The target is a bacterial globin-sensor domain-containing protein.

Target sequence: MIHQPRMHPGADMEGFVHELMAFTGLNDEDVKVIRQTAPVILKHERAITSALYEHFLQFPATAQFFLTPDGNPDEQRLERRKHSLARWLRETAEVAMTHDFVYYLLAVSLSHSHRAHGPGGKIPPQFMIGAMSLAQTTFAGLLRDEIEDVAQAFDAAVAWNKLLLLHLNVLLLGYFLPTQPGES

Starting binder sequence: QLFFDKELTSPEEVKKILKYTRERLEEAFGSDDEKNKKLIENIIKILKKILDKLVEENRKRRR

Predicted starting complex, target first:
């Protein structure tokens, strides 16, 4: 039986985000630290976005989503996705959980889980998790290398991890939603 | 602002969110491919249902 369960006040995206932030302890101090260290991450924006998609092209299981029918990298698709990822990175660094941004993240999730017509079909959720793991390890490395105070670098890496995992939770939601909107 | 400024209570706000989301999806996928247009429309339908329900629930709490 396909249905969308009734949502309680605060059980939709707003409630989901608030409860998850409370559960994980993502607090105002973490936000302050993320905003203070955002320049360390953002100055590598192009390198981060390029490296992620180069990584996807190295593994057949992920490369298949970015190929033309001839089996070559689809450069136009890759450039669009790098652009979208760069924009996501800038928005993430602002730590702005606005309605526009959060519902866009849910739309991105649905674009991965509901890809009946895209190349390679549905994207397995383990690659969403894997991509976020790559982002976290990259960010932690940059923070460690560029922040002189080791304790401060560690605190920043912890704060960024909480934020990235909050985003991952939203990005996984599409896999738990019906493939149809439930209209007759 | 770290969190939502205020609860969604207005159909006009829902329309703005859906317009923004559609534009972002069209930028990411391209809007001239029929398969991508179908995907985007399906995503927008799902989001509209979620957002309409949220507005309804938020209005009930305000009464």
């Amino acid at each position: 039986m396909i249905h969308q369960p009734r949502m309680h006040p605060g059980a939709d995206m707003e409630g989901f985000v608030h409860e998850l932030m409370a559960f994980t302890g993502l607090n105002d101090e973490d936000v302050k630290v993320i905003r203070q260290t955002a320049p360390v991450i953002l100055k590598h924006e192009r390198a981060i976005t390029s490296a992620l998609y180069e990584h996807f092209l190295q593994f057949p299981a992920t490369a298949q989503f970015f190929l033309t029918p001839d089996g070559n990298p689809d450069e136009q698709r890759l450039e669009r996705r790098k652009h979208s990822l760069a924009r996501w990175l800038r928005e993430t660094a602002e730590v702005a959980m606005t309605h526009d941004f959060v519902y866009y993240l849910l739309a991105v999730s649905l674009s991965h889980s509901h890809r009946a017509h895209g190349p390679g079909g549905k994207i397995p959720p383990q690659f969403m998790i894997g991509a976020m793991s790559l982002a976290q390890t990259t960010f932690a490395g940059l923070l460690r290398d560029e922040i002189e105070d080791v304790a401060q670098a560690f605190d920043a890496a912890v704060a960024w991890n909480k934020l990235l995992l909050l985003h991952l939770n939203v990005l996984l939601l599409g896999y738990f939603l019906p493939t149809q909107p439930g209209e007759s | 602002q770290l969190f939502f400024d205020k609860e969604l209570t207005s159909p006009e706000e829902v329309k703005k969110i859906l317009k923004y989301t559609r534009e972002r999806l069209e930028e990411a996928f391209g809007s001239d491919d029929e398969k991508n247009k179908k995907l985007i429309e399906n995503i927008i339908k799902i989001l509209k249902k979620i957002l309409d329900k949220l507005v309804e629930e938020n209005r009930k709490r305000r009464r």

All structures and binding effects described here are computed, not measured.

## Design 1: positions 8, 35 and 39

What does Leu8Ala/Lys35Gly/Leu39Phe do to the starting binder?

Computed binding goes down sharply, so the start remains the reference, the best design so far. The binder loses any dependable placement on the target. Alanine shortens a loop side chain that rested on target His99, glycine may loosen helix 2, and phenylalanine adds bulk near target His114 and Arg115. Any of these could contribute.

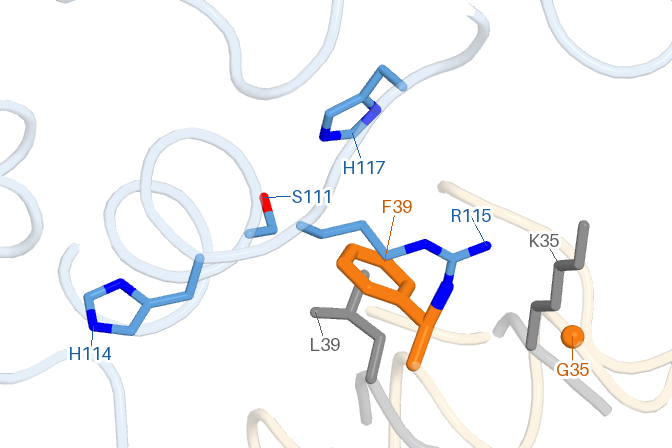
Binder mutations Leu39Phe and Lys35Gly near target His114, Arg115 and His117, with old side chains gray, new ones orange and target residues blue. Throughout, dashed lines are the polar contacts of just the one model drawn; the description keeps to bonds found in a majority of the models.

## Design 2: positions 53 and 60

How does Lys53Met/Lys60Tyr fare?

It ranks about the same and is not kept. Neither helix 2 position holds a lasting target contact before or after, which probably explains why replacing two positive charges matters so little.

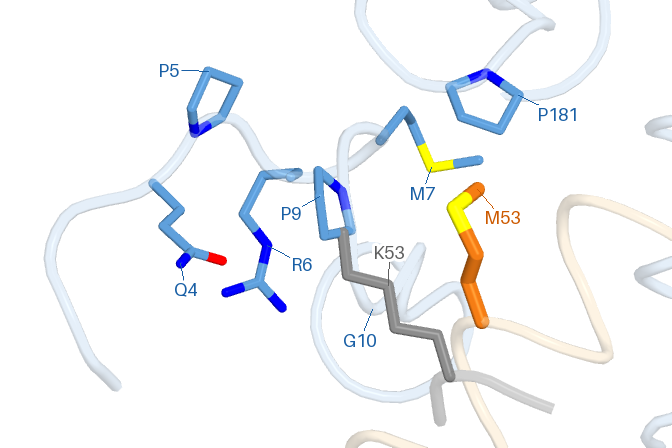
Binder mutation Lys53Met with target Arg6, Met7 and Pro181.

## Design 3: positions 39 and 54

What follows from Leu39Met/Leu54Pro?

The design ranks far worse, with no reliable bound arrangement. In the reference, binder Leu39 only grazes the target, while Leu54 lies against target Asp12. Proline lacks the backbone hydrogen-bond donor a helix uses and may distort helix 2, though its effect is not separated from methionine's.

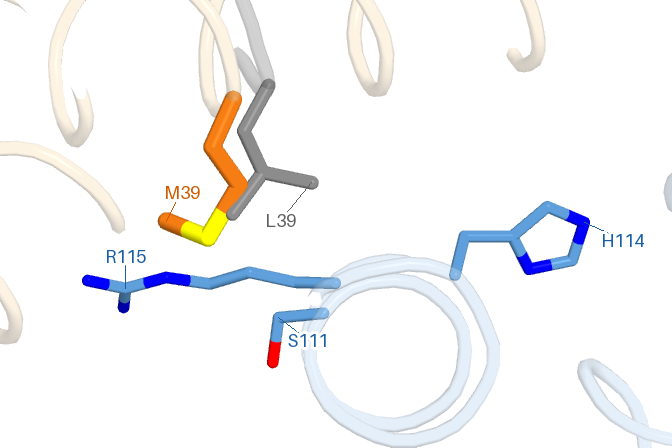
Binder mutation Leu39Met with target Ser111, His114 and Arg115.

## Design 4: positions 3 and 51

Where does Phe3Glu/Leu51Phe rank?

Far worse than the reference, and its position on the target is uncertain. Binder Phe3 had leaned on target Met21, a nonpolar partner ill suited to glutamate. Binder Leu51 had met target Tyr103, where a larger ring may not fit.

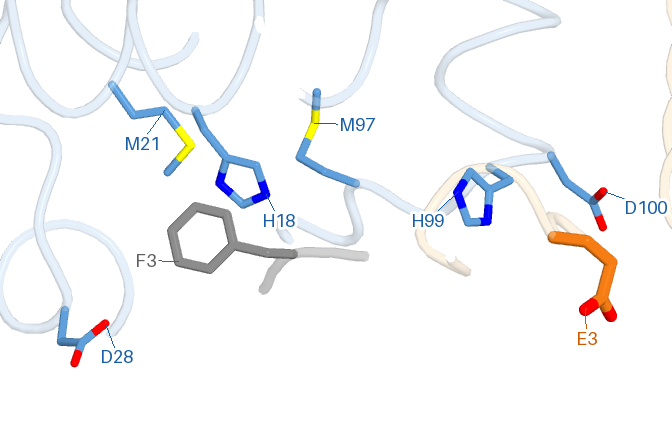
Binder mutation Phe3Glu, laid onto the earlier design's pose, with target His18, Met21 and His99.

## Design 5: positions 2 and 28

What happens with Leu2Phe/Ala28Asp?

Computed binding goes up greatly, and this becomes the reference. Both old residues merely brushed the target. In the binder's loop, Phe2 now settles against nonpolar target Met21, Val31 and Val95. On helix 1, Asp28 makes a backbone-mediated hydrogen bond with target Arg81, and others with Ser84 and Tyr104, whose hydroxyls suit a carboxylate. Both mutations match their surroundings, so either or both may supply the gain.

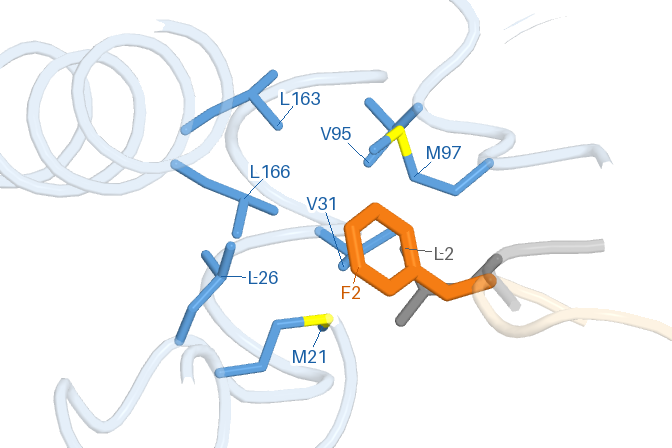
Binder mutation Leu2Phe with target Met21, Val31 and Val95.

## Design 6: positions 2, 8 and 50

How does Phe2Tyr/Leu8Thr/Ile50Asn compare with the new reference?

It ranks far worse. Binder Tyr2 keeps target Val31, reaches Arg35 and bonds backbone to backbone with Met97, but leaves Met21 and Val95. Thr8 gives up target His99, and Asn50 scarcely reaches target Ala11, which isoleucine had contacted. All three mutations add polarity, and the lost nonpolar packing is a plausible cause.

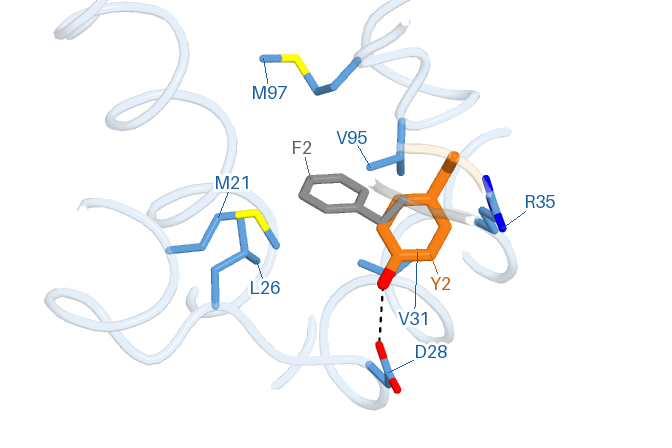
Binder mutation Phe2Tyr with target Met21, Val31, Arg35 and Met97.

## Design 7: positions 8 and 25

What is the effect of Leu8Val/Leu25Asn?

Computed binding goes down steeply, and no trustworthy complex emerges. Valine has less reach than the leucine that met target His99. On helix 1, asparagine puts a polar amide where leucine covered target Ala107, whose methyl group offers no hydrogen bond. Either could be costly.

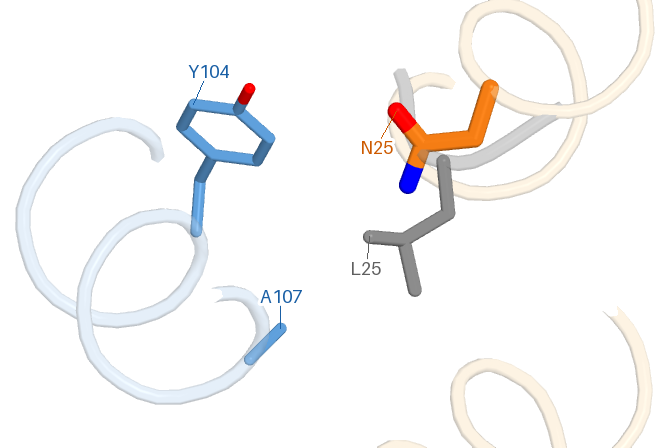
Binder mutation Leu25Asn, overlaid on the earlier design's pose, with target Tyr104 and Ala107.

## Design 8: positions 3, 17 and 51

Does Phe3Glu/Ile17Val/Leu51Ile change the ranking?

Yes, the design ranks worse. Binder Glu3 lies against target Thr98 instead of Met21. The shorter Val17 on helix 1 retains target Tyr103 but loses His99, while Ile51 still meets target Tyr103. The losses at binder positions 3 and 17 may outweigh new contacts elsewhere with target Arg115 and Leu106.

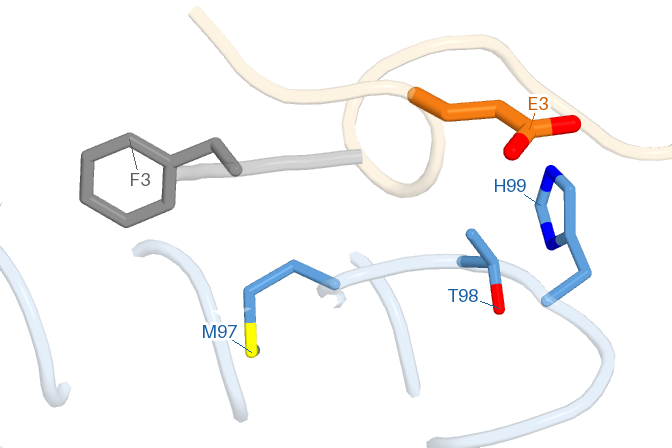
Binder mutation Phe3Glu, with the old binder laid onto the new pose, beside target Met97, Thr98 and His99.

## Design 9: positions 4 and 43

What comes of Phe4Ile/Ile43His?

The pair ranks far worse and cannot be placed with confidence. Binder Phe4 had nestled among target Glu14, Val17, Met97, Thr98, His99 and Val102, a site isoleucine may underfill. On helix 2, Ile43 had covered target Ala107, Leu110 and Ser111, a largely nonpolar patch that probably suits histidine less.

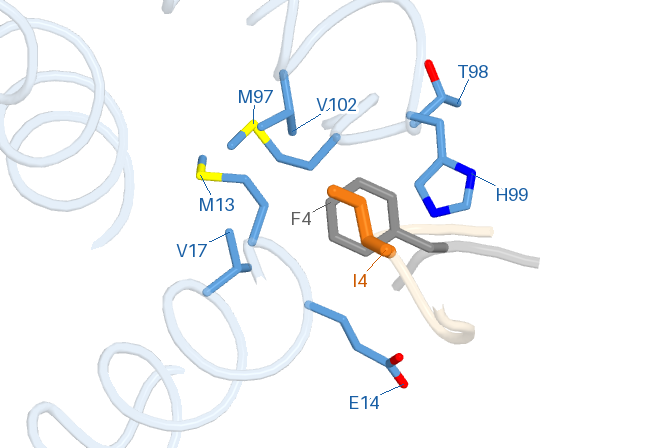
Binder mutation Phe4Ile with target Glu14, Val17, His99 and Val102.

## Design 10: positions 49, 50 and 57

How does the binder respond to Lys49Glu/Ile50Met/Glu57Arg?

Its computed binding goes up, and all three helix 2 mutations enter the reference. Where Ile50 met target Ala11, the longer, flexible Met50 also reaches target His8, Gly10 and Leu106. Glu57 had no stable partner, but Arg57 lies along target Met7 and forms a salt bridge with Asp12. Binder Glu49 holds no lasting contact, so positions 50 and 57 are the likelier contributors, though neither is tested alone.

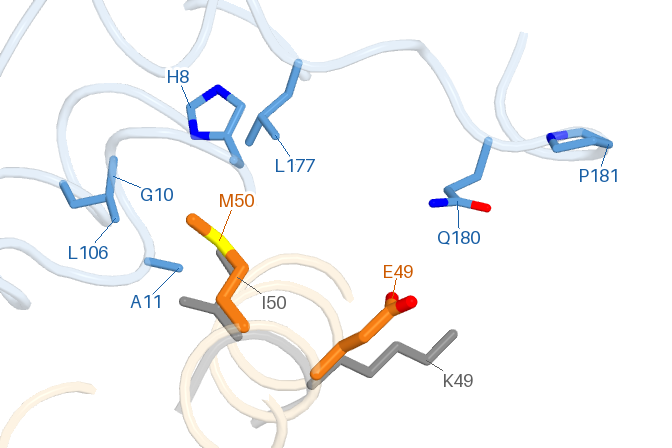
Binder mutations Ile50Met and Lys49Glu with target His8, Ala11, Leu106 and Pro181.

## Design 11: positions 29 and 42

What does Phe29Leu/Asn42Tyr bring?

Computed binding stays about level, and the reference stands. Binder Phe29 rested on target Arg81 and Ser111, whereas leucine only skims Arg80 and Arg81. Binder Tyr42 reaches target His114 and Gln180, where asparagine hardly touched the target. The changes may offset each other, or both may matter little.

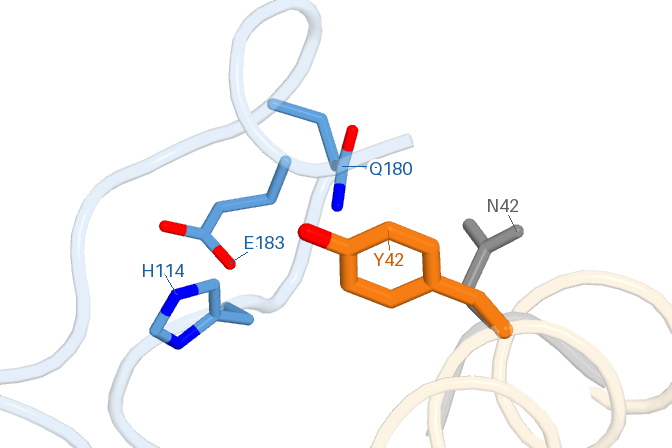
Binder mutation Asn42Tyr with target His114, Gln180 and Glu183.

## Design 12: positions 29 and 63

And what about Phe29Leu/Arg63Gln?

This too ranks about the same and is set aside. Binder Leu29 again makes only glancing contact, and the terminal position 63 has no steady partner in either form. With no Tyr42 to compensate, the result suggests that the ring at position 29 is dispensable.

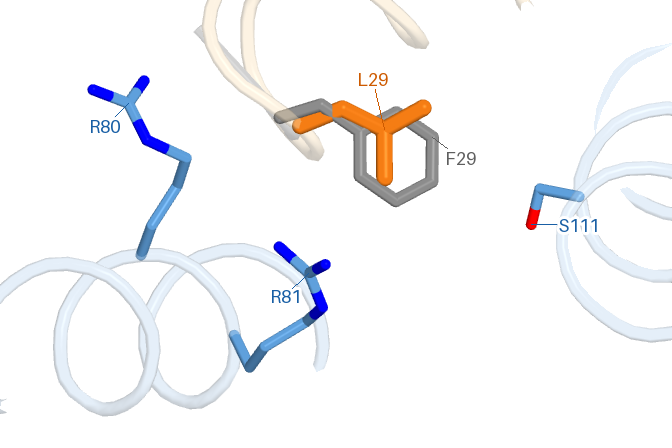
Binder mutation Phe29Leu with target Arg80, Arg81 and Ser111.

## Design 13: positions 4, 27 and 51

How does Phe4Tyr/Glu27Arg/Leu51Tyr turn out?

Computed binding goes far down, leaving no credible docked structure. Tyr4 adds a hydroxyl to a closely surrounded binder ring, and Tyr51 adds bulk beside target Tyr103. Arg27 replaces the salt-bridge partner of target Arg87 with a like charge. Crowding and repulsion are both possible causes.

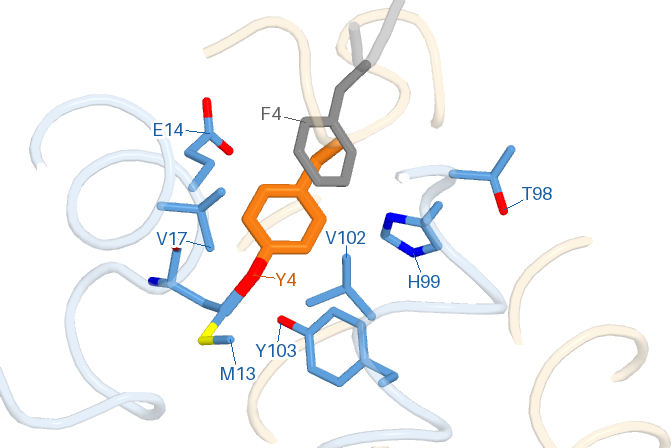
Binder mutation Phe4Tyr with target Glu14, Val17, His99 and Val102.

## Design 14: positions 2, 20 and 24

Where does Phe2Leu/Tyr20Asn/Arg24Lys land?

About even with the reference, which is retained. Like Phe2 in that reference, binder Leu2 touches target Val31 and pairs with the Met97 backbone. Asn20 hydrogen-bonds to target Asp100 in place of tyrosine's packing, and Lys24 preserves the salt bridge to target Glu91. Tolerance of leucine hints that binder Asp28 mattered more in design 5, although the accompanying mutations leave this unproven.

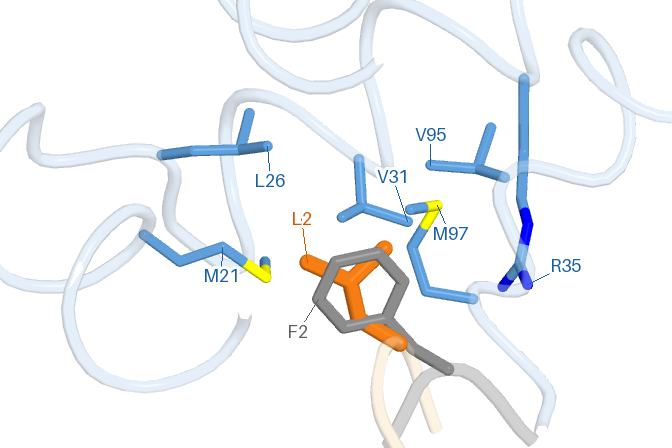
Binder mutation Phe2Leu with target Met21, Val31 and Met97.

## Design 15: positions 7 and 27

What results from Glu7Pro/Glu27Arg?

The design ranks worse. Binder position 7 only brushes target Glu14 either way. Position 27 loses its backbone-mediated hydrogen bond with target Arg80 and its salt bridge with Arg87, which now faces another positive charge. Binder Tyr20 gains a hydrogen bond to that arginine, apparently too little to compensate. Charge reversal is the likelier cause, though proline may also constrain the loop.

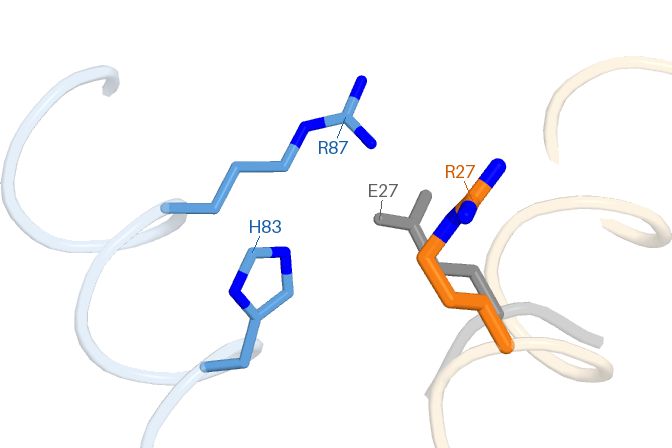
Binder mutation Glu27Arg with target His83 and Arg87.

## Design 16: positions 4, 24 and 29

What does Phe4Asn/Arg24Asp/Phe29Tyr do?

It sends computed binding down a long way. Binder Asn4 holds none of phenylalanine's contacts, and neighboring Phe3 shifts from target Met21 to Glu14 and His99. Binder Asp24 forms a salt bridge with target Arg87 instead of Glu91, and Tyr29 adds a hydrogen bond to target Ser111. These polar links seem unable to replace the lost aromatic packing, though no mutation is isolated.

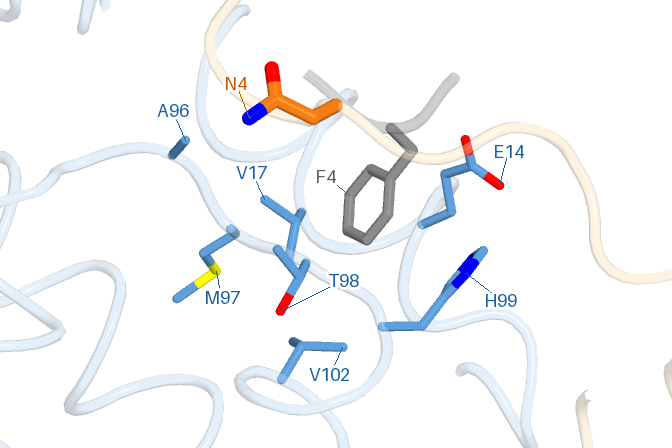
Binder mutation Phe4Asn with target Glu14, Val17, His99 and Val102.

## The resulting binder

Which design comes out on top?

Design 10, which carries Leu2Phe/Ala28Asp/Lys49Glu/Ile50Met/Glu57Arg. It ranks far better than the start and has a confidently predicted interface.

Final binder sequence: QFFFDKELTSPEEVKKILKYTRERLEEDFGSDDEKNKKLIENIIKILKEMLDKLVERNRKRRR

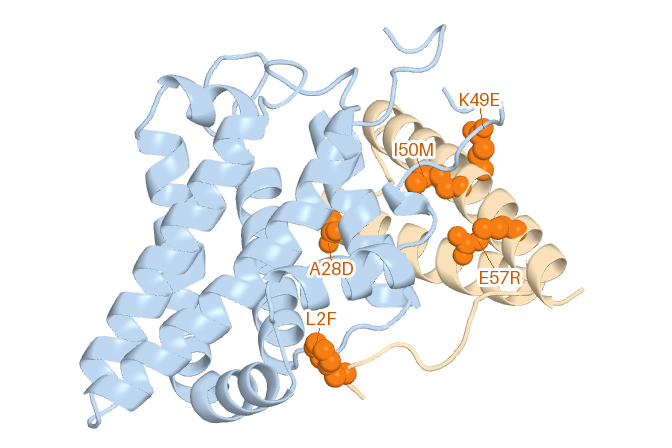
The whole final complex, with the target pale blue, the binder pale orange and side chains that differ from the start as orange spheres.

What does this target want from a binder?

The predictions favor a broad nonpolar face with well-matched polar groups, although every lesson comes from combined mutations. In the binder's loop, they favor Phe4 among target Val17, His99 and Val102, Phe3 on target Met21, and Leu8 on target His99. Along the helices, aliphatic Ile17, Leu25, Ile43, Leu47 and Leu51 cover the target from His99 to Ser111.

Acidic binder residues at 27 and 28 suit the target's Arg87, Ser84 and Tyr104, while a positive residue at 24 pairs with target Glu91. On helix 2, flexible Met50 and positive Arg57 extend the interface across the target's N-terminal segment. Binder positions 2 and 29 appear to accept leucine or phenylalanine, and 53, 60 and 63 tolerate the replacements tried.

The predictions argue against replacing binder Phe4, shrinking or adding polarity to the main nonpolar contacts, putting glycine or proline into helix 2, and placing a positive charge at position 27 opposite target Arg87.